# Side-chain replacements in a minibinder against a Legionellales BON domain

The site on this BON domain-containing protein from Legionellales posed a problem of mixed chemistry. An exposed hydrocarbon side chain lay among acidic and basic residues on a helix, next to a strand with accessible backbone groups, and a binder had to accommodate them all. All structures and binding effects were computational estimates, and none was tested experimentally.

Target sequence: MKYIILICSIGLFLSSCQRLNSPDFFNLTPGDNVITQRVQTAFAQTPRLEKAPIDVSVEHGIVSLSGFVKTIRQSDTAESVATQVEGVKQVENNLIVRK

Starting binder sequence: SNYNYYNNYQALKQIKLQIKTSKKNAKQLIKRHPKSKEKIKKIKKMIEELDEIEKEEAQQQQQQSQQQQQQIYHLLHERLDKLRELLYKLDDQ

The two are predicted to dock like this:
Amino acid sequence: MKYIILICSIGLFLSSCQRLNSPDFFNLTPGDNVITQRVQTAFAQTPRLEKAPIDVSVEHGIVSLSGFVKTIRQSDTAESVATQVEGVKQVENNLIVRK
Amino acid sequence: SNYNYYNNYQALKQIKLQIKTSKKNAKQLIKRHPKSKEKIKKIKKMIEELDEIEKEEAQQQQQQSQQQQQQIYHLLHERLDKLRELLYKLDDQ
């Protein structure tokens, strides 16, 4: 009893709340950060998108693509690849095609 | 079930976004290749066809069945694929 109260008084900000108050470890759905990493990995494994400076932003499963590609086919390829990634609900293609 | 209805609605929403992007790219390509008059004419015609399908879809939105949503999606997807092939050819010039 004494040691639990003392830990809560001093360690509440650092250790006890972190171990007990993180319900997110029960959530098995991928978060936006995981979706971002999966999209970036899929782009890195896509030869048509090699060296394209594409910025990926994910919010609530909505992927926004920005940056530059050299061809319209690259733009469409990036959108198609992102759409197929697990957890992606929608893709907003804001890529700029610049030769 | 409601799950299948939601998926068809999301597919229609996504294809409309893809059409918007392709129209933007078409406008830029036409400016860059003003002498490609035959391809420009075909591109403009295909954009008009997409616009007509989307206009008819907007008039029916209140009472679309899942079958109607799938038919509209497939028609839009087919027309968009043909437009994209023309855009890719022009972009490659």
């Amino acid at each position: 009893m004494k040691y639990i109260i003392l830990i809560c008084s001093i360690g509440l900000f650092l250790s006890s709340c972190q171990r007990l108050n993180s319900p997110d470890f029960f959530n098995l759905t991928p978060g936006d950060n995981v979706i971002t990493q999966r999209v970036q990995t899929a782009f890195a494994q896509t030869p048509r998108l090699e060296k394209a400076p594409i910025d990926v932003s994910v919010e609530h499963g909505i992927v926004s693509l920005s940056g530059f590609v050299k061809t319209i086919r690259q733009s469409d390829t990036a959108e198609s690849v992102a759409t197929q990634v697990e957890g992606v609900k929608q893709v907003e293609n804001n890529l700029i095609v610049r030769k | 079930s409601n799950y299948n209805y939601y998926n068809n609605y999301q597919a229609l929403k996504q294809i409309k976004l893809q059409i918007k992007t392709s129209k933007k790219n078409a406008k830029q390509l036409i400016k860059r290749h003003p002498k490609s008059k035959e391809k420009i004419k075909k591109i403009k015609k295909m954009i008009e066809e997409l616009d007509e399908i989307e206009k008819e879809e907007a008039q029916q939105q209140q009472q679309q069945s899942q079958q109607q949503q799938q038919q509209i999606y497939h028609l839009l997807h087919e027309r968009l694929d043909k437009l994209r092939e023309l855009l890719y050819k022009l972009d490659d010039q």

The 93-residue minibinder faced the site with its first and third helices. Each design introduced one replacement into the running best, initially the starting binder, and was compared with it.

## The third helix and the target's helical face

The predicted effect of D91I was to weaken binding greatly. Binder D91 had packed against target I72, hydrogen-bonded to its backbone and formed a salt bridge with target K99. Isoleucine could make neither polar side-chain interaction, and no reliable binding arrangement emerged.

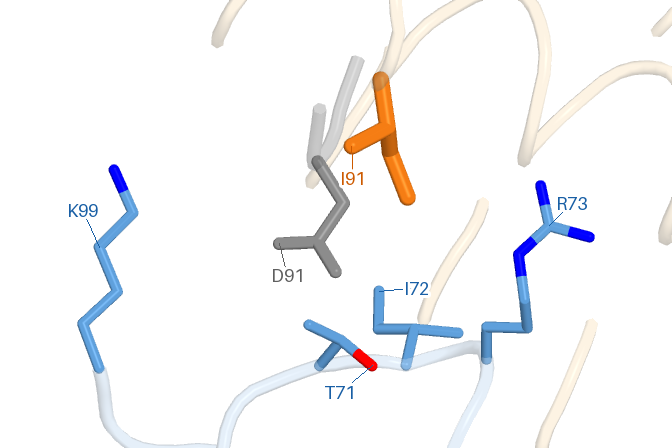
D91I near target T71, I72, R73 and K99, with the old side chain gray, the new one orange and target residues blue. These views use one predicted model apiece and draw its polar contacts as dashes; a bond that most other predictions lack is treated as absent in the text.

Introducing R84S gave a steep decline in predicted binding. Binder R84 had rested against target D76 and paired with its charge. Serine offered neither the length nor the charge, and the model could not place the binder with confidence.

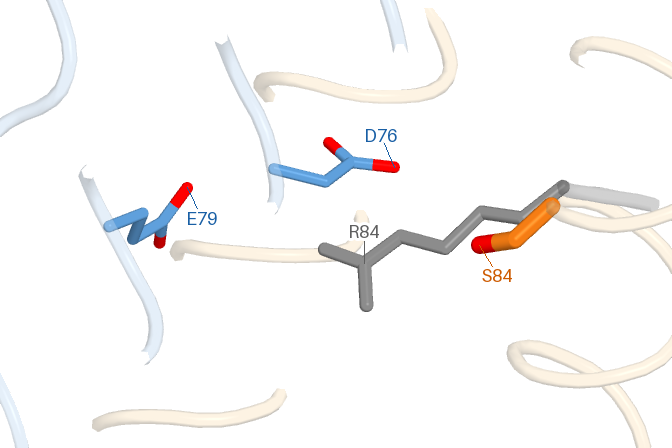
R84S beside target D76 and E79.

With R84Q, modeled affinity fell sharply, and the complex was uncertain. Glutamine restored some reach and could donate hydrogen bonds but remained neutral, suggesting that polarity alone could not replace the salt bridge to target D76.

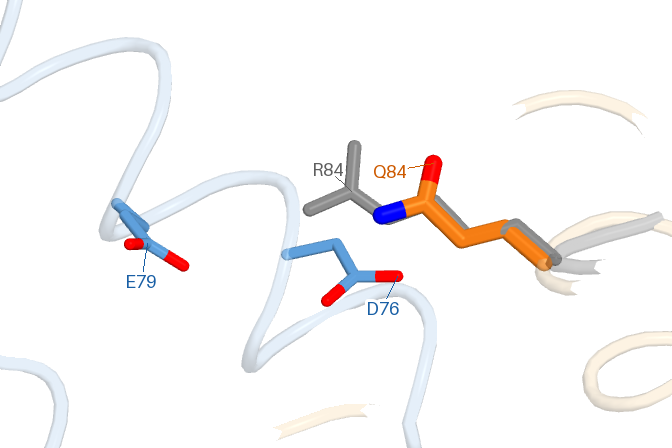
R84Q, overlaid on the earlier pose, with target D76 and E79.

According to the model, Y88T likely diminished binding severely. Binder Y88 had lain across target I72, R73 and D76 and hydrogen-bonded to D76. Threonine retained a hydroxyl but was probably too short to cover this surface, and no dependable pose was found.

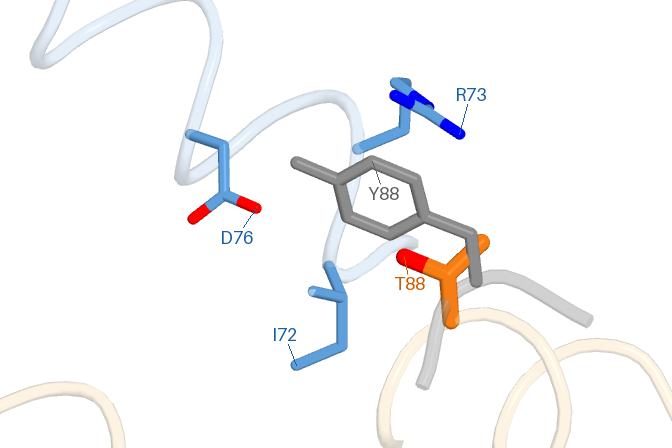
Y88T with target I72, R73 and D76.

D91E was predicted to bind better than the running best. The longer acid kept the packing and backbone hydrogen bond at target I72 and added packing on target T71, while giving up target K99. Elsewhere, salt bridges formed from binder R84 to target E79 and from binder D92 to target R73, although binder Q14 lost its hydrogen bond to E79. The extra methylene may have let the helix sit more favorably. This design became the running best.

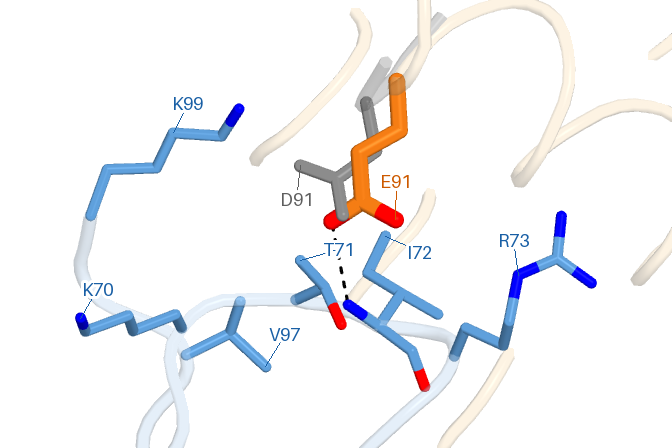
D91E among target K70, T71, I72, R73, V97 and K99.

What E91R did to modeled binding was weaken it drastically, leaving no credible pose. Unlike the glutamate, arginine could not accept a backbone hydrogen bond from target I72, and its charge was probably unwelcome near target K70, R73 and K99.

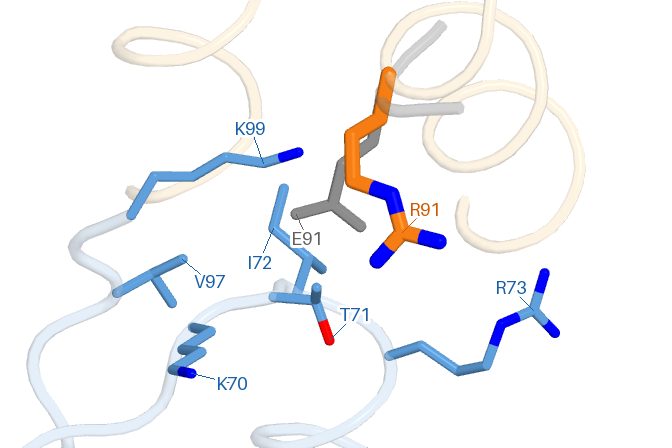
E91R, overlaid on the earlier pose, near target K70, T71, I72, R73 and K99.

Introducing R84K brought a decline in predicted binding. Lysine still touched target D76 but lost the salt bridges to both D76 and E79, while binder Q14 regained its bond to E79. Arginine's broad guanidinium group appeared better able to span the two acids.

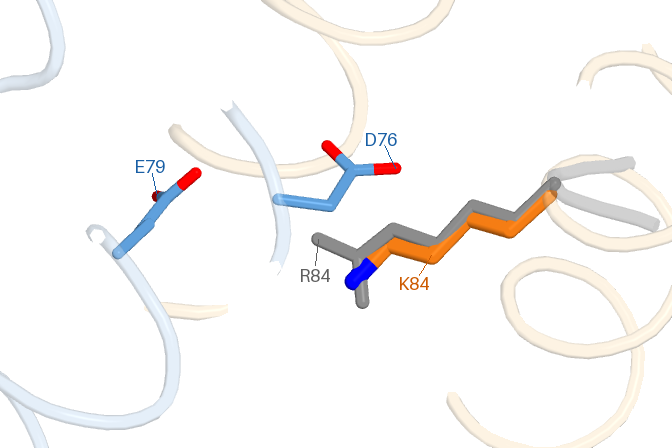
R84K facing target D76 and E79.

## The target's strand and the surroundings of target I72

When L17H was made in the first helix, computed affinity dropped steeply. Leucine had packed on target Q90, whereas histidine lay against target E92 and hydrogen-bonded to the backbone of target N93. Target E79 also traded its salt bridge with binder R84 for a hydrogen bond with binder Q14. The new bonds apparently did not repay these losses.

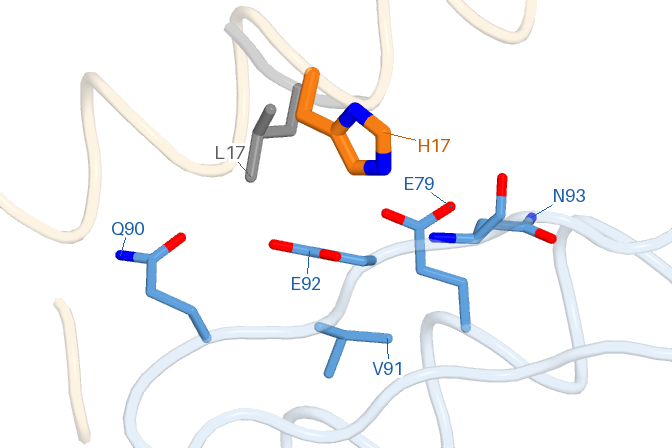
L17H near target E79, Q90, V91, E92 and N93.

The model indicated that L87M, in the third helix, likely diminished binding. Leucine had only grazed target I72, whereas methionine packed against it. The closer contact did not explain the decline.

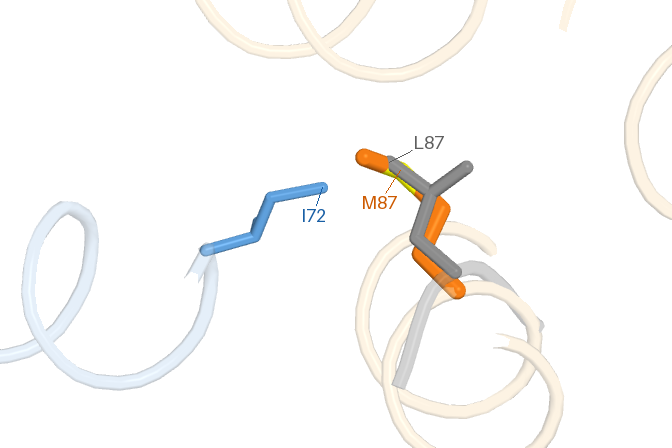
L87M next to target I72.

N25K, in the first helix, was expected to bind worse than the running best. Lysine kept asparagine's packing on target I72, reached target V97 and hydrogen-bonded to the backbone of target L95. The binder shifted, however, so fitting the longer side chain may have compromised the overall seating.

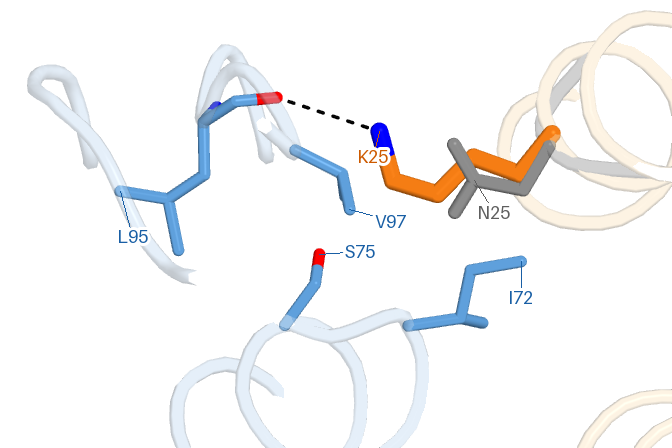
N25K, with the old binder overlaid on the new pose, near target I72, S75, L95 and V97.

The computed effect of Q14R was to weaken binding substantially. Binder Q14 had packed on target V91 and hydrogen-bonded to its backbone, but arginine merely brushed target T83 and K89. The binder moved, and its R84 lost the salt bridge to target E79. Glutamine's amide probably anchored the first helix to the strand.

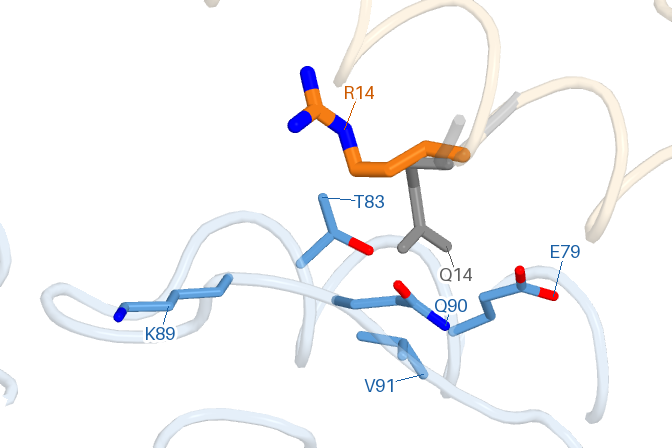
Q14R with target E79, T83, K89, Q90 and V91.

Introducing S22K produced a large decline in predicted binding. Serine had scarcely reached target D76, whereas lysine formed a salt bridge with it and packed on target I72. The pose changed, and binder R84 no longer paired with target E79. The added bulk and charge may have crowded a region already served by R84.

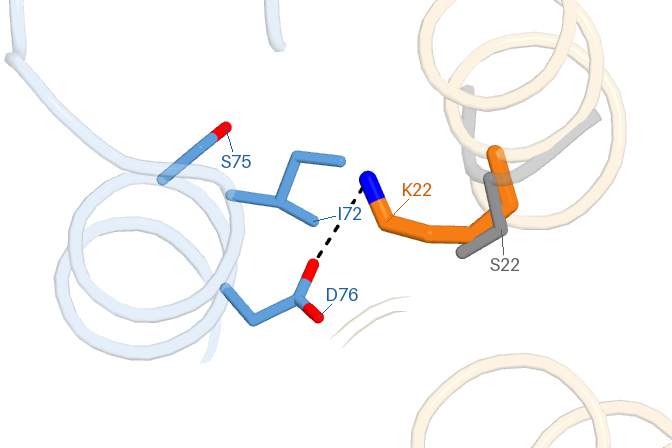
S22K near target I72, S75 and D76.

## The binder's termini and the target's charged residues

Where D92N was made, at the end of the third helix, predicted affinity fell markedly. Aspartate had formed a salt bridge with target R73, while the similarly sized asparagine held no lasting contact. This pointed to charge as the useful property.

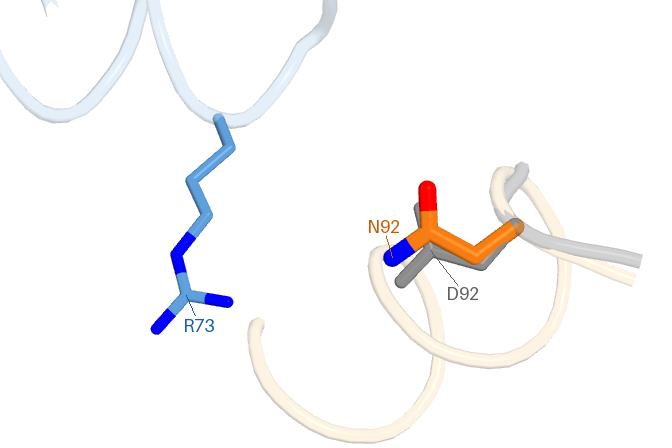
D92N beside target R73.

By the model's estimate, Y88H likely had little effect on binding. Like tyrosine, histidine covered target I72, R73 and D76 and hydrogen-bonded to D76. Together with the threonine result, this suggested a need for a flat, polar ring. The running best kept tyrosine.

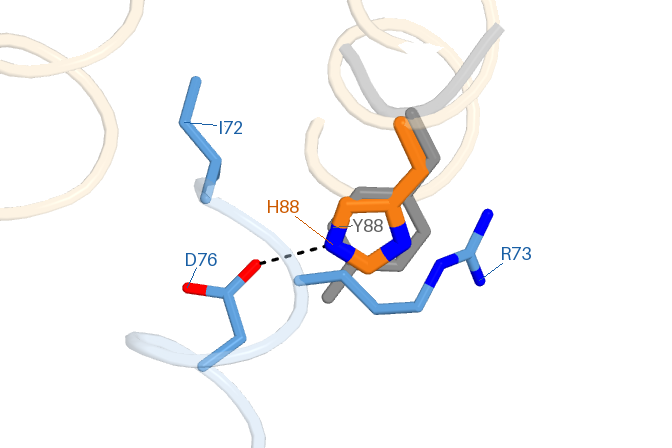
Y88H against target I72, R73 and D76.

Y6F was predicted to bind about as well as the running best and was not carried forward. Neither ring, in the binder's N-terminal loop, engaged the target consistently, so the hydroxyl appeared dispensable.

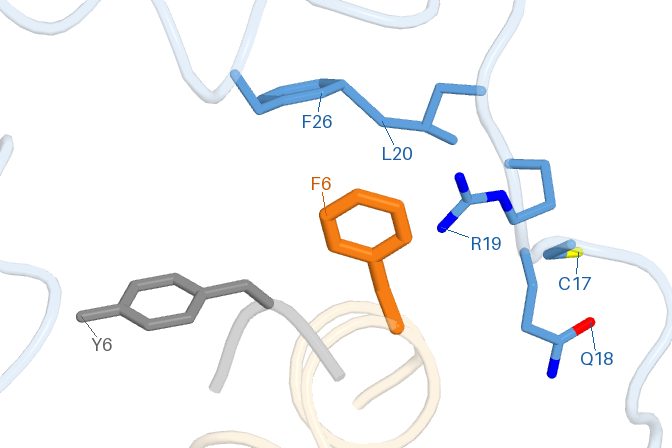
Y6F, with the old binder overlaid on the new pose, near target C17, Q18, R19, L20 and F26.

What E91M did to predicted binding was weaken it greatly. Methionine preserved the packing on target T71 and I72 but lost the backbone hydrogen bond. The binder shifted, and its salt bridges from R84 to target E79 and from D92 to target R73 disappeared. As with isoleucine, nonpolar bulk seemed no substitute for a carboxylate.

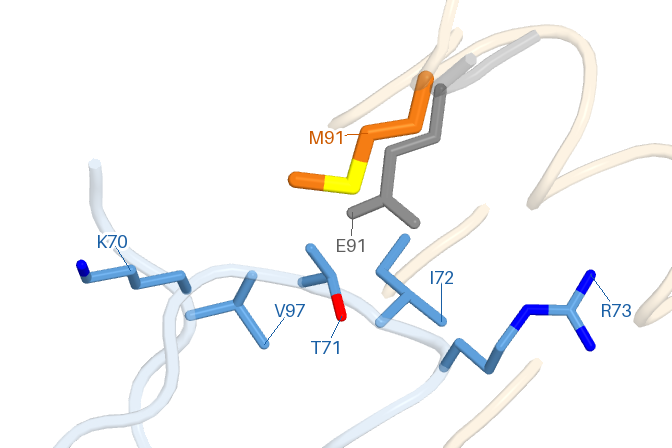
E91M among target K70, T71, I72, R73 and V97.

Introducing Q18S in the first helix gave an improvement in modeled binding. Glutamine had only packed against target E79, whereas serine hydrogen-bonded to it. The short hydroxyl side chain probably satisfied the acid with less crowding. This design, which retained D91E, became the running best.

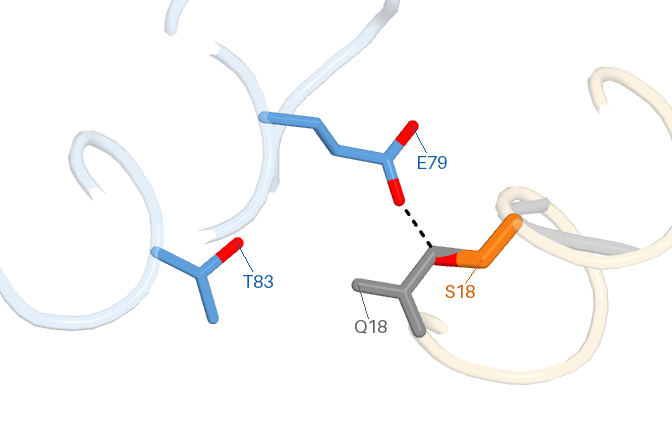
Q18S with target E79 and T83.

## Positions away from the contact surface

When L12V was made, computed affinity slipped. Neither residue contacted the target steadily, so direct contacts did not explain the result. The pose did shift, and valine's lower helix propensity may have unsettled the first helix.

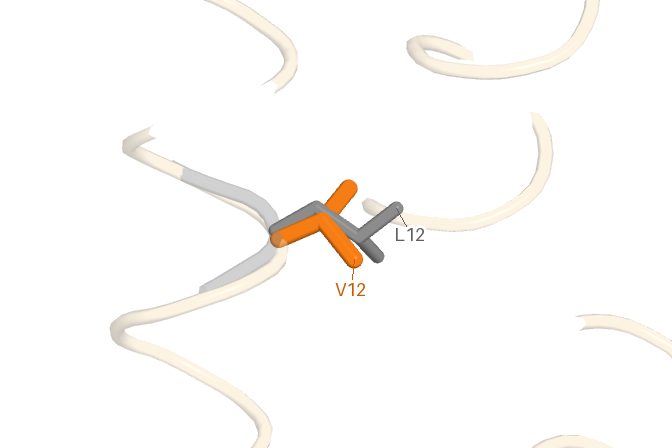
L12V, with the old binder overlaid on the new pose and no target residue close enough to draw.

From the model, K41A likely left binding about unchanged. Neither side chain, on the second helix, made a persistent target contact, although binder K13 ceased to pack on target Q90. The replacement was not retained.

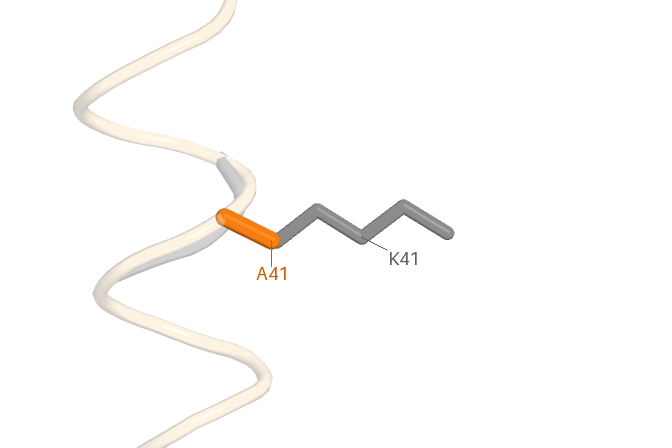
K41A, with no target residue close enough to draw.

## What the predictions favored at this site

The best design overall combined D91E and Q18S. It was predicted to bind far better than the starting binder, and its interface was modeled with confidence.

Final binder sequence: SNYNYYNNYQALKQIKLSIKTSKKNAKQLIKRHPKSKEKIKKIKKMIEELDEIEKEEAQQQQQQSQQQQQQIYHLLHERLDKLRELLYKLEDQ

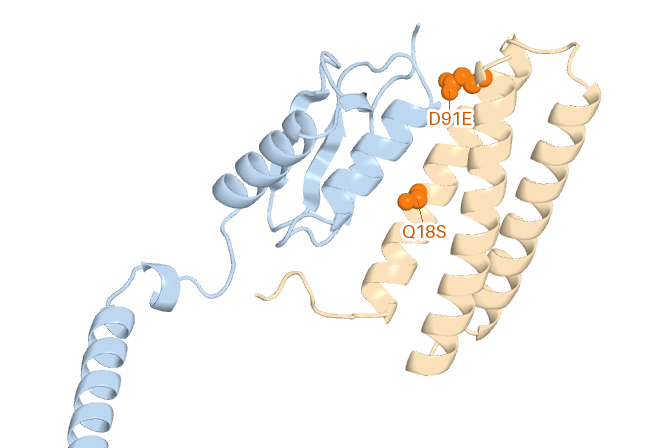
The final complex, with the target pale blue, the binder pale orange and the side chains that differ from the start as orange spheres.

On the binder's third helix, the predictions favored arginine at 84 to span target D76 and E79, and tyrosine or histidine at 88 to cover target I72, R73 and D76. They favored an acid at 91, preferably glutamate, to bond with the backbone of target I72, and aspartate at 92 to pair with target R73.

On the first helix, they favored glutamine at 14 against target V91, leucine at 17 on target Q90 and a small hydrogen-bond donor, serine, at 18 for target E79. Binder N25, L29 and L87 completed the packing around target I72.

The predictions argued against removing charge at binder positions 84, 91 or 92, placing a short side chain at 88, or putting long basic residues at 14, 22, 25 or 91. New local contacts often came with weaker predicted binding, particularly when the binder moved or its existing salt bridges broke.